The target was L-xylulose reductase from Araneoidea.

Target sequence: MDIRFDGKRALVTGAGKGIGRALTLKLVECGAEVVAVSRTQSDLDELAEISPKIIPLCVDIGDWSTTEAAIATAGPIDLVVNNAGVMDVKEYGTYTEEEVDRTMNINVKAVVNITQALVKGMCERGTGGAVVNVSSMMGIYAIPCYGVYCASKGAVDQLTRSMAVEFGPKQKPRTW

Starting minibinder sequence: MPDYELDVERLADGYQLIFIPLLPDGSPAEEVVRVVPVDDDDEAMEELGEYVAEAIAEYLRRQ

Computed backbone of the complex, before any changes:
């Protein structure tokens, strides 16, 4: 394995299951400390038993103020992975306001909330870093019954472009 | 063969890297990994993006 993150601290949302869990374990294997964010305490308990480099952070990122407070305890973060997401399969006519709000709070608002707090820290320290937004082809191509999910991932894609413009380099460096 | 496809989206005043993890049959995954640097930390951006894409591909291979 050629990639190393020794001395780096990452924050991963949706870290308790699936892709987020796999990524958390792989980052630790490569030398990172990982703040593992999940709303499910038992998943975090399992992760914490695997490695002392996994720092559990139990919070529902759909709740802005609670998330803001929790992220403030994460310490310096170099690498941000916005992986958490929810996907409802719903025909139009069956959505409730609560379901739409939940999807937007987790898939979109949490990305804004978490990223702006952590990037502010990166800039103040002068150390830089990186932000990953795990999006979907459904942010580009609409699929029946995934309308709100598709909209949320389209929002993530445009937020990612805005991040690049606002806190990325102003020159266009060649990276390969 | 790499476990992902890589693209660069150049903006008027910035850029991002776009990694698309590949399924075992070589077709693109549903997930799209979008990566931006903070300040001019291009190395961290590229390393993290590649690593996340590879981790997703490995996970999907086992499903």
């Amino acid at each position: 394995m050629d990639i190393r993150f020794d001395g780096k601290r990452a924050l991963v949302t949706g870290a308790g299951k699936g892709i987020g869990r796999a990524l958390t374990l792989k980052l630790v294997e490569c030398g990172a400390e990982v703040v593992a964010v999940s709303r499910t305490q038992s998943d975090l308990d399992e992760l914490a038993e695997i490695s002392p480099k996994i720092i559990p952070l139990c919070v529902d990122i759909g709740d802005w103020s609670t998330t803001e407070a929790a992220i403030a305890t994460a310490g310096p973060i170099d690498l941000v992975v916005n992986n958490a997401g929810v996907m409802d399969v719903k025909e139009y006519g069956t959505y409730t306001e609560e379901e739409v709000d939940r999807t937007m709070n987790i898939n979109v608002k949490a990305v804004v909330n978490i990223t702006q707090a952590l990037v502010k820290g990166m800039c103040e320290r002068g150390t830089g870093g990186a932000v990953v937004n795990v999006s979907s082809m459904m942010g580009i191509y609409a699929i029946p019954c995934y309308g709100v999910y598709c909209a949320s991932k389209g929002a993530v894609d445009q937020l990612t472009r805005s991040m690049a413009v606002e806190f990325g380099p102003k020159q266009k460096p060649r990276t390969w | 063969m790499p476990d992902y496809e890589l693209d660069v989206e150049r903006l008027a005043d910035g850029y991002q890297l776009i990694f698309i993890p590949l399924l075992p049959d070589g077709s693109p995954a549903e997930e799209v990994v979008r990566v931006v640097p903070v300040d001019d930390d291009d190395e961290a951006m590229e390393e993290l993006g590649e690593y996340v894409a590879e981790a997703i591909a490995e996970y999907l291979r086992r499903q």

All structures and effects on binding were computational predictions, and none was measured by experiment.

Step 1 introduced V32→I + D39→E into the starting binder, the initial reference, and was far inferior by the score. Binder V32, in the third strand, had paired its backbone with target S135 and rested against S135, S136 and M137, while loop residue D39 had a backbone hydrogen bond to target F167. Each mutation added only one carbon, yet the variant could not be placed reliably, so no contacts were available to explain the result.

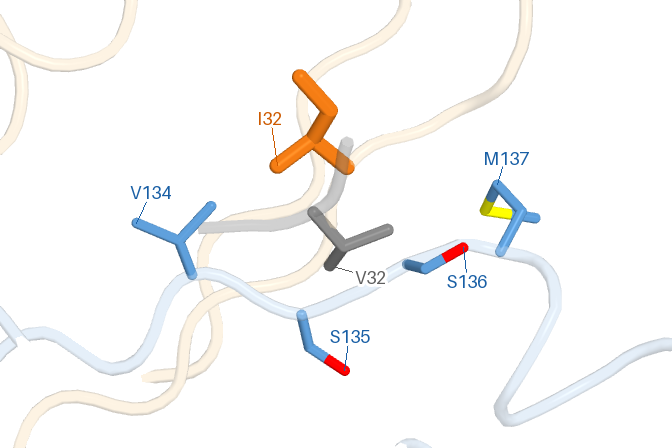
V32→I overlaid on the earlier pose near target V134, S135, S136 and M137, with the old side chain gray, the new one orange and target residues blue. Here and below, any dashes link polar atoms that lie close in one sampled model; the text goes by what most predictions agree on, which may be fewer bonds.

Step 2, V32→T + E47→P + Y51→T, was expected to hurt greatly. In the binder helix, Y51 had covered target I3, F5, K26, L27 and C30, whereas E47 had only grazed the target. No dependable binding mode emerged. Proline may have disrupted the helix, and the threonines offered less nonpolar surface than the residues they replaced.

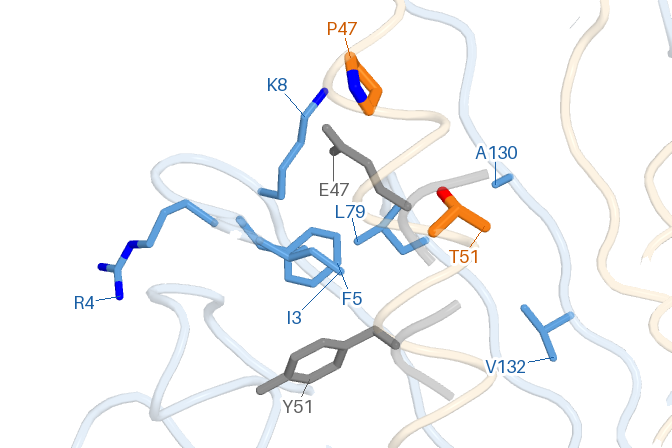
Y51→T + E47→P overlaid on the earlier pose, near target I3, R4, F5 and L79.

In step 3, L6→V + R34→K + E46→S scored as far inferior. Binder K34 kept the backbone bond to target N133 and the salt bridge to D157, but lost arginine's packing against D157 and T160. Binder V6 no longer reached target W176, S46 lost a marginal touch on target T175, and the pose shifted, making the cost hard to assign.

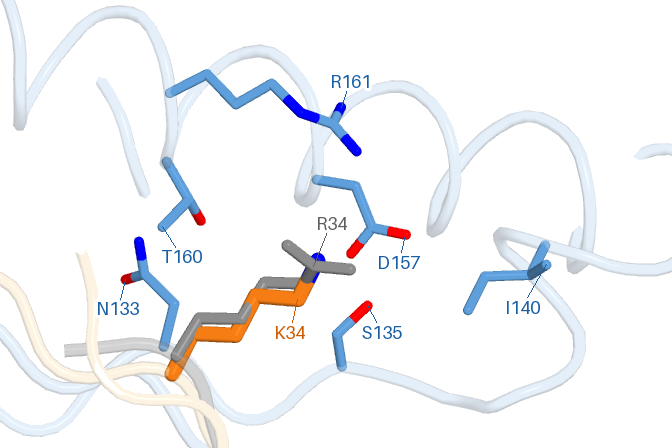
R34→K with target N133, D157, T160 and R161.

Step 4 tried R34→Y + V35→I, a pair expected to hurt substantially. Binder Y34 lay against target S135, D157 and T160, but offered D157 a hydrogen bond in place of a salt bridge. Binder I35 met target V132 as valine had. Losing the positive charge may have mattered, although binder L17, L48 and Y51 also lost some packing.

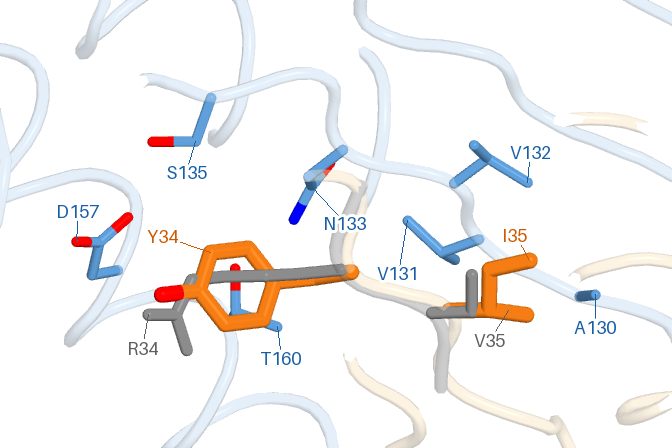
R34→Y + V35→I with target V132, S135, D157 and T160.

Step 5, L17→S + D41→L + E50→K, was inferior by the score. Binder S17 still contacted target W176, L41 found target P173, and D42 gained a salt bridge to target K8. In the binder helix, however, K50 left target I3 and V52 left target V132. Those nonpolar losses may have outweighed the gains.

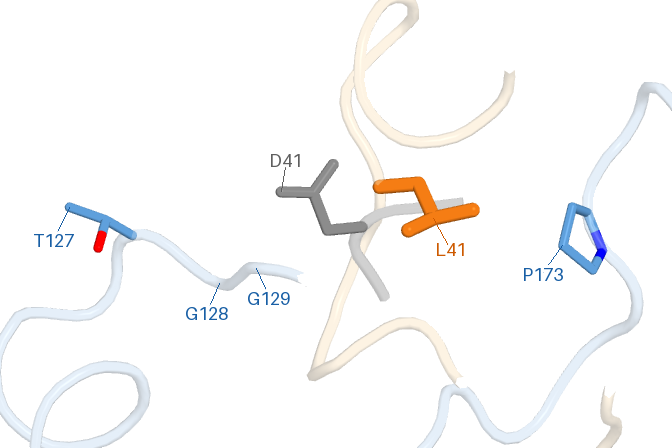
D41→L with target T127, G128, G129 and P173.

Step 6 combined V36→F + D40→G + A55→V and was expected to help. Binder F36 kept the backbone bond to target V131 and the contacts with M163, A164 and F167, while its ring added packing on V131 and T160. Binder V55 reached target A22 as well as L23 and K26, and position 40 stayed peripheral. Fuller coverage of these largely nonpolar patches plausibly offset small losses at binder V38 and Y59, though no mutation was isolated. All three were carried into the new reference.

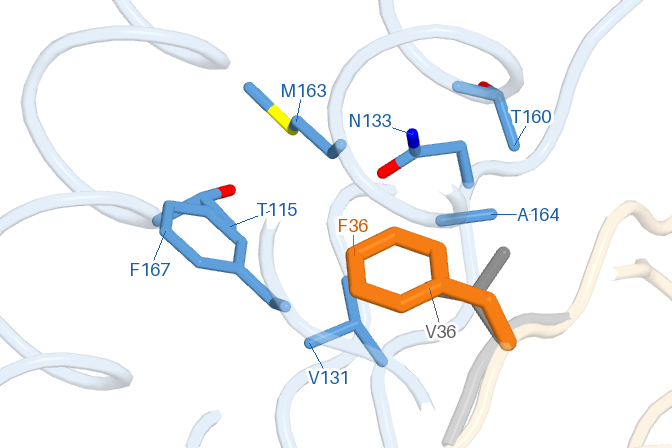
V36→F with target V131, T160, M163, A164 and F167.

For step 7, F36→W + Y59→R came out far inferior by the score. Binder F36 had fitted between a target strand and helix, and Y59 had lain on target G18 and I19. The variant's placement was uncertain. Tryptophan may have been too bulky, or arginine poorly suited to a nonpolar patch.

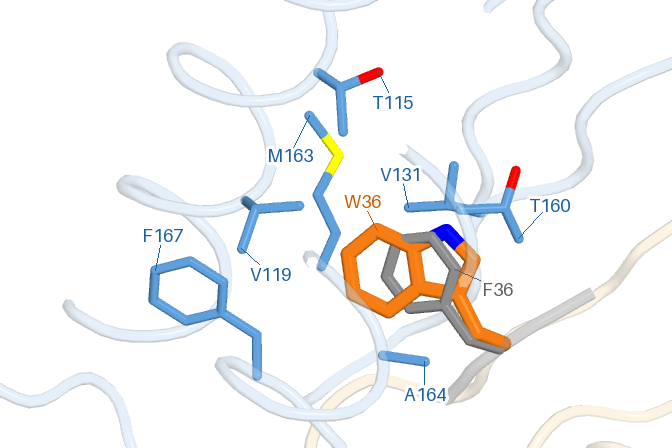
F36→W with target V119, V131, M163 and F167.

The mutations of step 8, E9→K + E46→D + Y59→V, were expected to hurt severely. Binder E9 had formed a salt bridge with target R161, E46 had hydrogen-bonded to target T175, and Y59 had covered target G18 and I19. The model gave no trustworthy complex. Repulsion between lysine and target R161 was one possible cause, and the shorter reach of the other two residues another.

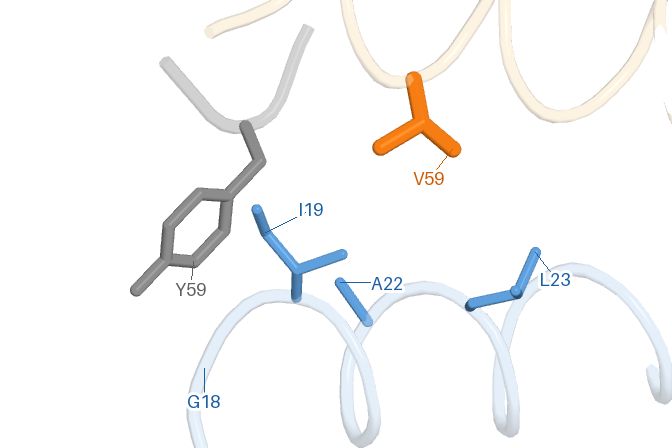
Y59→V overlaid on the earlier pose, near target G18, I19, A22 and L23.

Step 9 paired R34→K + L48→T and was far inferior by the score. Binder K34 retained the salt bridge to target D157 but lost T160. Binder L48 had nestled among target L79, V81, A130 and V132, whereas the smaller, polar T48 reached only F5 and L79. Polar links from the binder helix to target K26 also disappeared. Both variants with lysine at 34 had now fared poorly, suggesting that charge alone might not replace arginine.

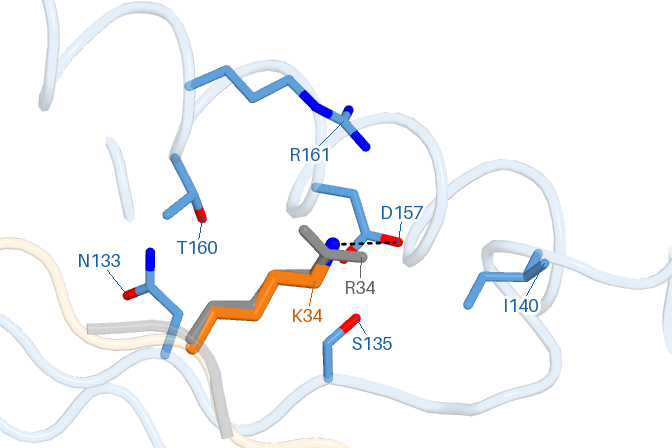
R34→K with target N133, S135, D157 and T160.

Step 10, E50→R + Y51→L, was far superior by the score. Binder R50 formed a salt bridge with target D2 and leaned on I3, which glutamate had only brushed. Binder L51 gave up tyrosine's hydrogen bond to the target K26 backbone but still covered M1, I3, F5, K26, L27 and C30, so this patch apparently needed no aromatic ring. Binder G40 gained a backbone bond to target G168, and binder E47 and V52 gained packing, while D13 lost its salt bridge to target K170. Complementary charge and a better-seated helix may both have contributed. This variant became the reference.

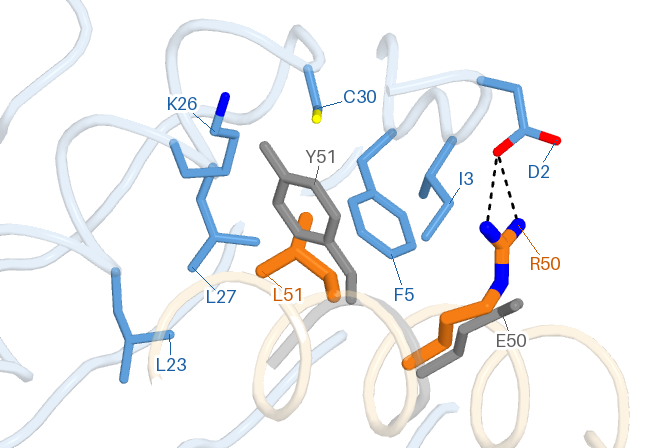
E50→R + Y51→L with target D2, I3, F5, K26, L27 and C30.

In step 11, L11→F + R50→L left the score about level, and the reference stood. Binder F11 met target R161 and V165 just as leucine had. Binder L50 stayed on target I3 without the salt bridge to D2. That bridge therefore seemed dispensable, unless phenylalanine had compensated for it.

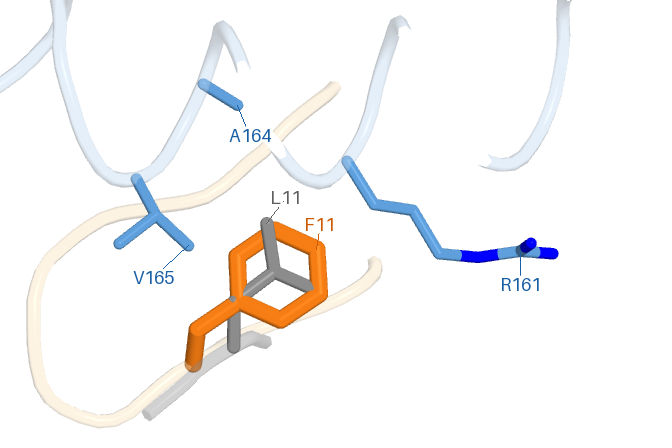
L11→F with target R161, A164 and V165.

Step 12 made D13→E + V32→I + F36→V, expected neither to help nor to hurt, and was not kept. Binder E13 remained marginal, and I32 reproduced valine's contacts, so isoleucine was tolerable here despite step 1. Binder V36 packed only against target A164 and F167, but V38 regained target F167, perhaps making up for the missing ring. The gain in step 6 thus could not be credited simply to F36.

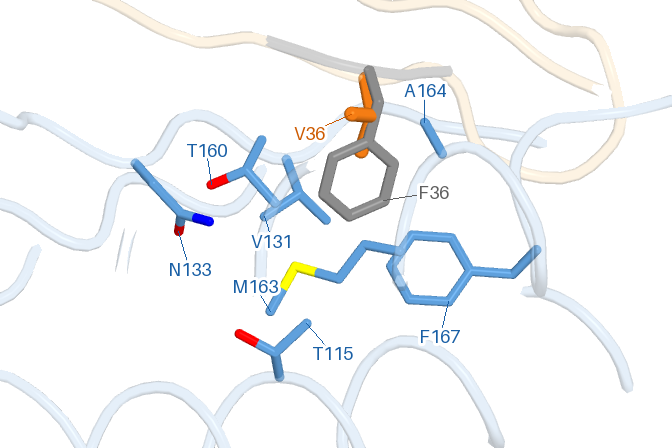
F36→V with target V131, T160, M163, A164 and F167.

With E30→V + L48→I, step 13 was inferior by the score. Binder V30 kept its backbone bond to target M137 but could not hydrogen-bond to S136 as glutamate had. Binder I48 touched target F5 instead of the L79, V81, A130 and V132 cluster. Like threonine, isoleucine branches near the backbone, a shape that may have reached this surface less well than leucine.

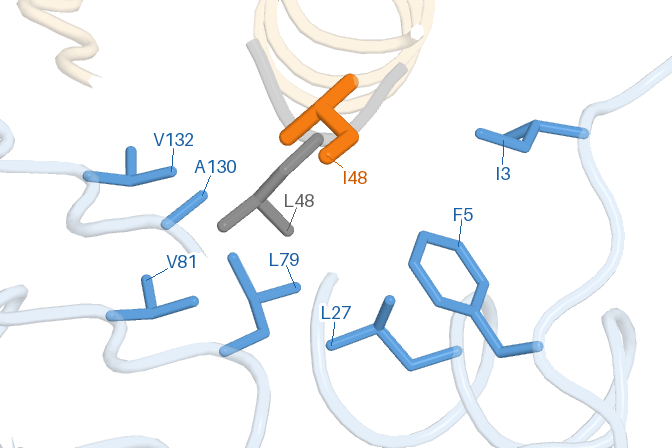
L48→I with target F5, L79, V81, A130 and V132.

Step 14, D13→N + E47→H, was roughly equivalent by the score and was not adopted. Binder N13 only skimmed target A164, V165 and P169, as before, and H47 preserved the packing on target I3 and F5. Neither position appeared to depend on a negative charge.

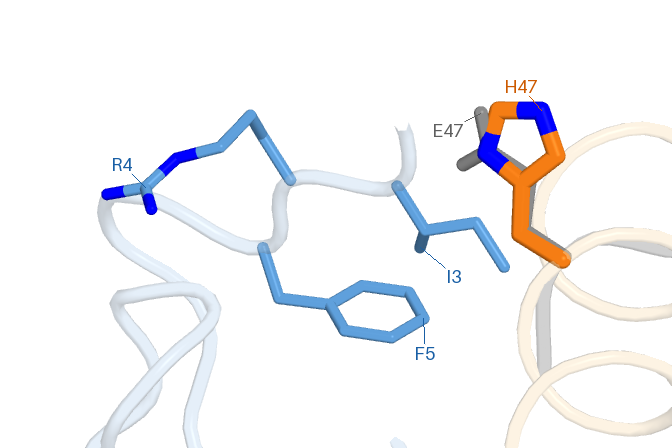
E47→H with target I3, R4 and F5.

Step 15 brought L11→K + P37→Y + E54→S, which were expected to hurt considerably. Binder K11 lost leucine's hold on target R161 and V165, possibly repelled by the arginine. Binder S54 scarcely reached target M1, on which glutamate had rested, while Y37 met target G168 as proline had. The contacts pointed toward positions 11 and 54 without clearing 37.

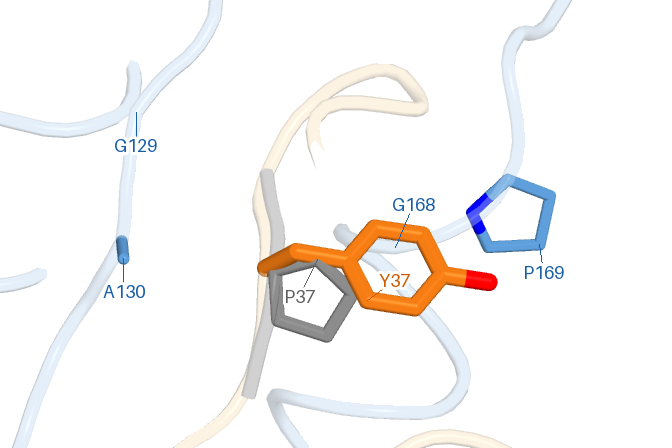
P37→Y with target G129, A130, G168 and P169.

In step 16, E9→Q + F36→L + V38→F proved far inferior by the score. Neutral binder Q9 lost both packing and the salt bridge with target R161, and L36 no longer reached target A164 or F167. Binder F38 added target A130 and V131 but lost its backbone bond to G129. Binder V32, V35 and G40 also shed contacts, suggesting that the larger residue may have unsettled the strand.

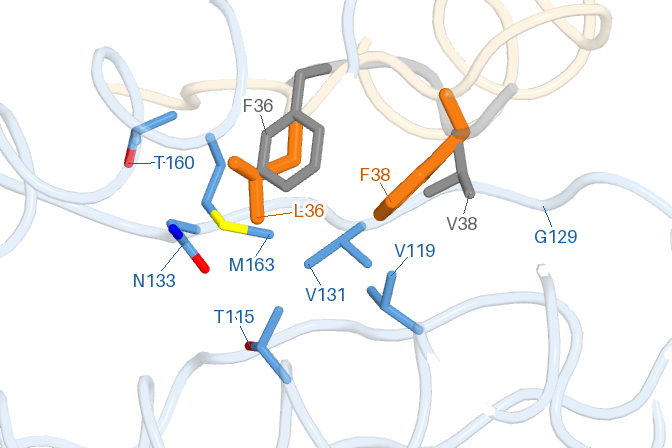
F36→L + V38→F with target V119, G129, V131, T160 and M163.

Step 17, E9→W + G14→L + D39→I, was expected to hurt. Binder W9 lay on target R161 and V165 and L14 on target V165 and P169, while binder L11 lost its contacts. Binder I39 kept the backbone bond to target F167 and moved against C123, G128 and K170. Salt bridges to target R161 and R174 were gone, and the new packing apparently did not repay them.

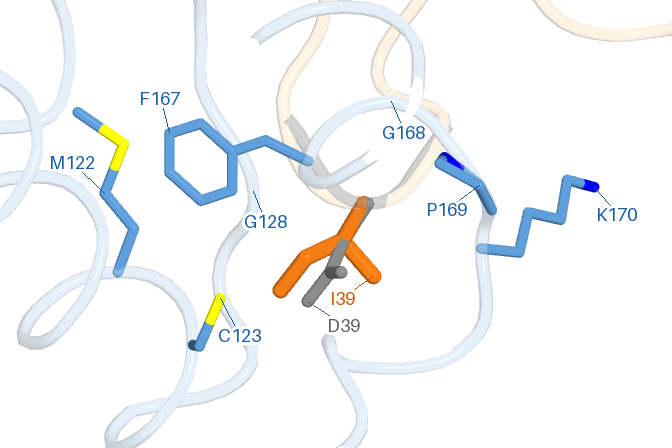
D39→I with target C123, G128, F167 and K170.

The score placed step 18, E9→A + E30→N + P37→Y, as inferior to the reference. Binder A9 and L11 both let go of target R161, and N30 lost target M138. Binder D13 took up a salt bridge to target R161, and Y37 added a backbone bond to target G168, but these replacements seemed insufficient.

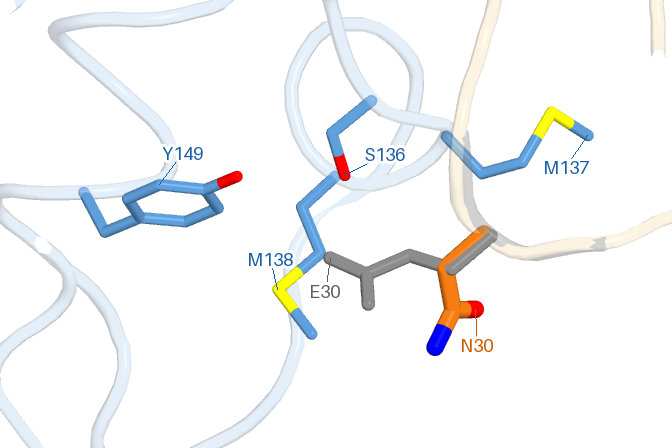
E30→N with target S136, M137, M138 and Y149.

Step 19 tested E9→W + L11→V and was expected to hurt. Binder W9 again covered target R161 and V165 without a salt bridge, and the shorter V11 made no consistent contact. An aromatic ring seemed an incomplete substitute for glutamate and leucine acting together.

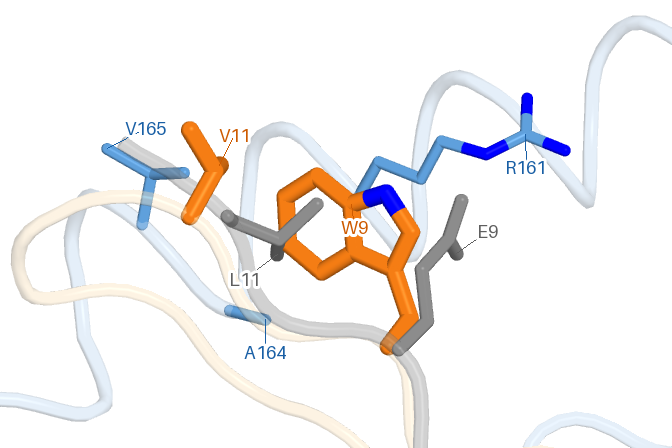
E9→W + L11→V with target R161, A164 and V165.

The best design was the reference from step 10, carrying V36→F + D40→G + E50→R + Y51→L + A55→V. It was far superior to the start by the score, and its interface was predicted with confidence.

Final sequence: MPDYELDVERLADGYQLIFIPLLPDGSPAEEVVRVFPVDGDDEAMEELGRLVAEVIAEYLRRQ

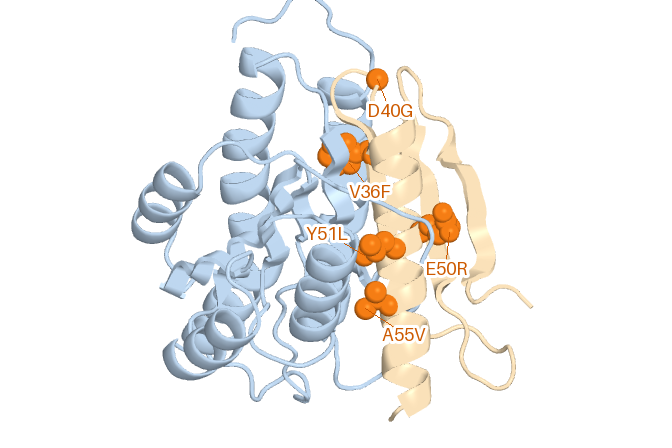
The whole final complex, with the target pale blue, the binder pale orange and side chains that differ from the start as orange spheres.

The predictions favored a binder whose residues 30 to 38 paired backbone to backbone with target M137, S135, N133, V131 and G129. Along this stretch they favored arginine at 34, offering target D157 both charge and packing, and valine at 38. Valine or isoleucine served at 32, and phenylalanine or valine at 36. On the binder helix, the preferred face was aliphatic: L48 against target L79, V81 and V132, L51 against target I3, F5 and L27, and V55 against target A22 and L23. Binder position 50 accepted arginine or leucine, both reaching target I3. Around target R161 and V165, the predictions favored glutamate at binder position 9 beside a sizable hydrophobic residue at 11, while positions 13 and 47 tolerated some change.

Because mutations always came in groups, the cautions remained inferences. The predictions disfavored designs that removed the acid at binder position 9, put lysine at 9, 11 or 34, placed threonine or isoleucine at 48, introduced proline into the helix, or crowded the strand with tryptophan at 36 or phenylalanine at 38.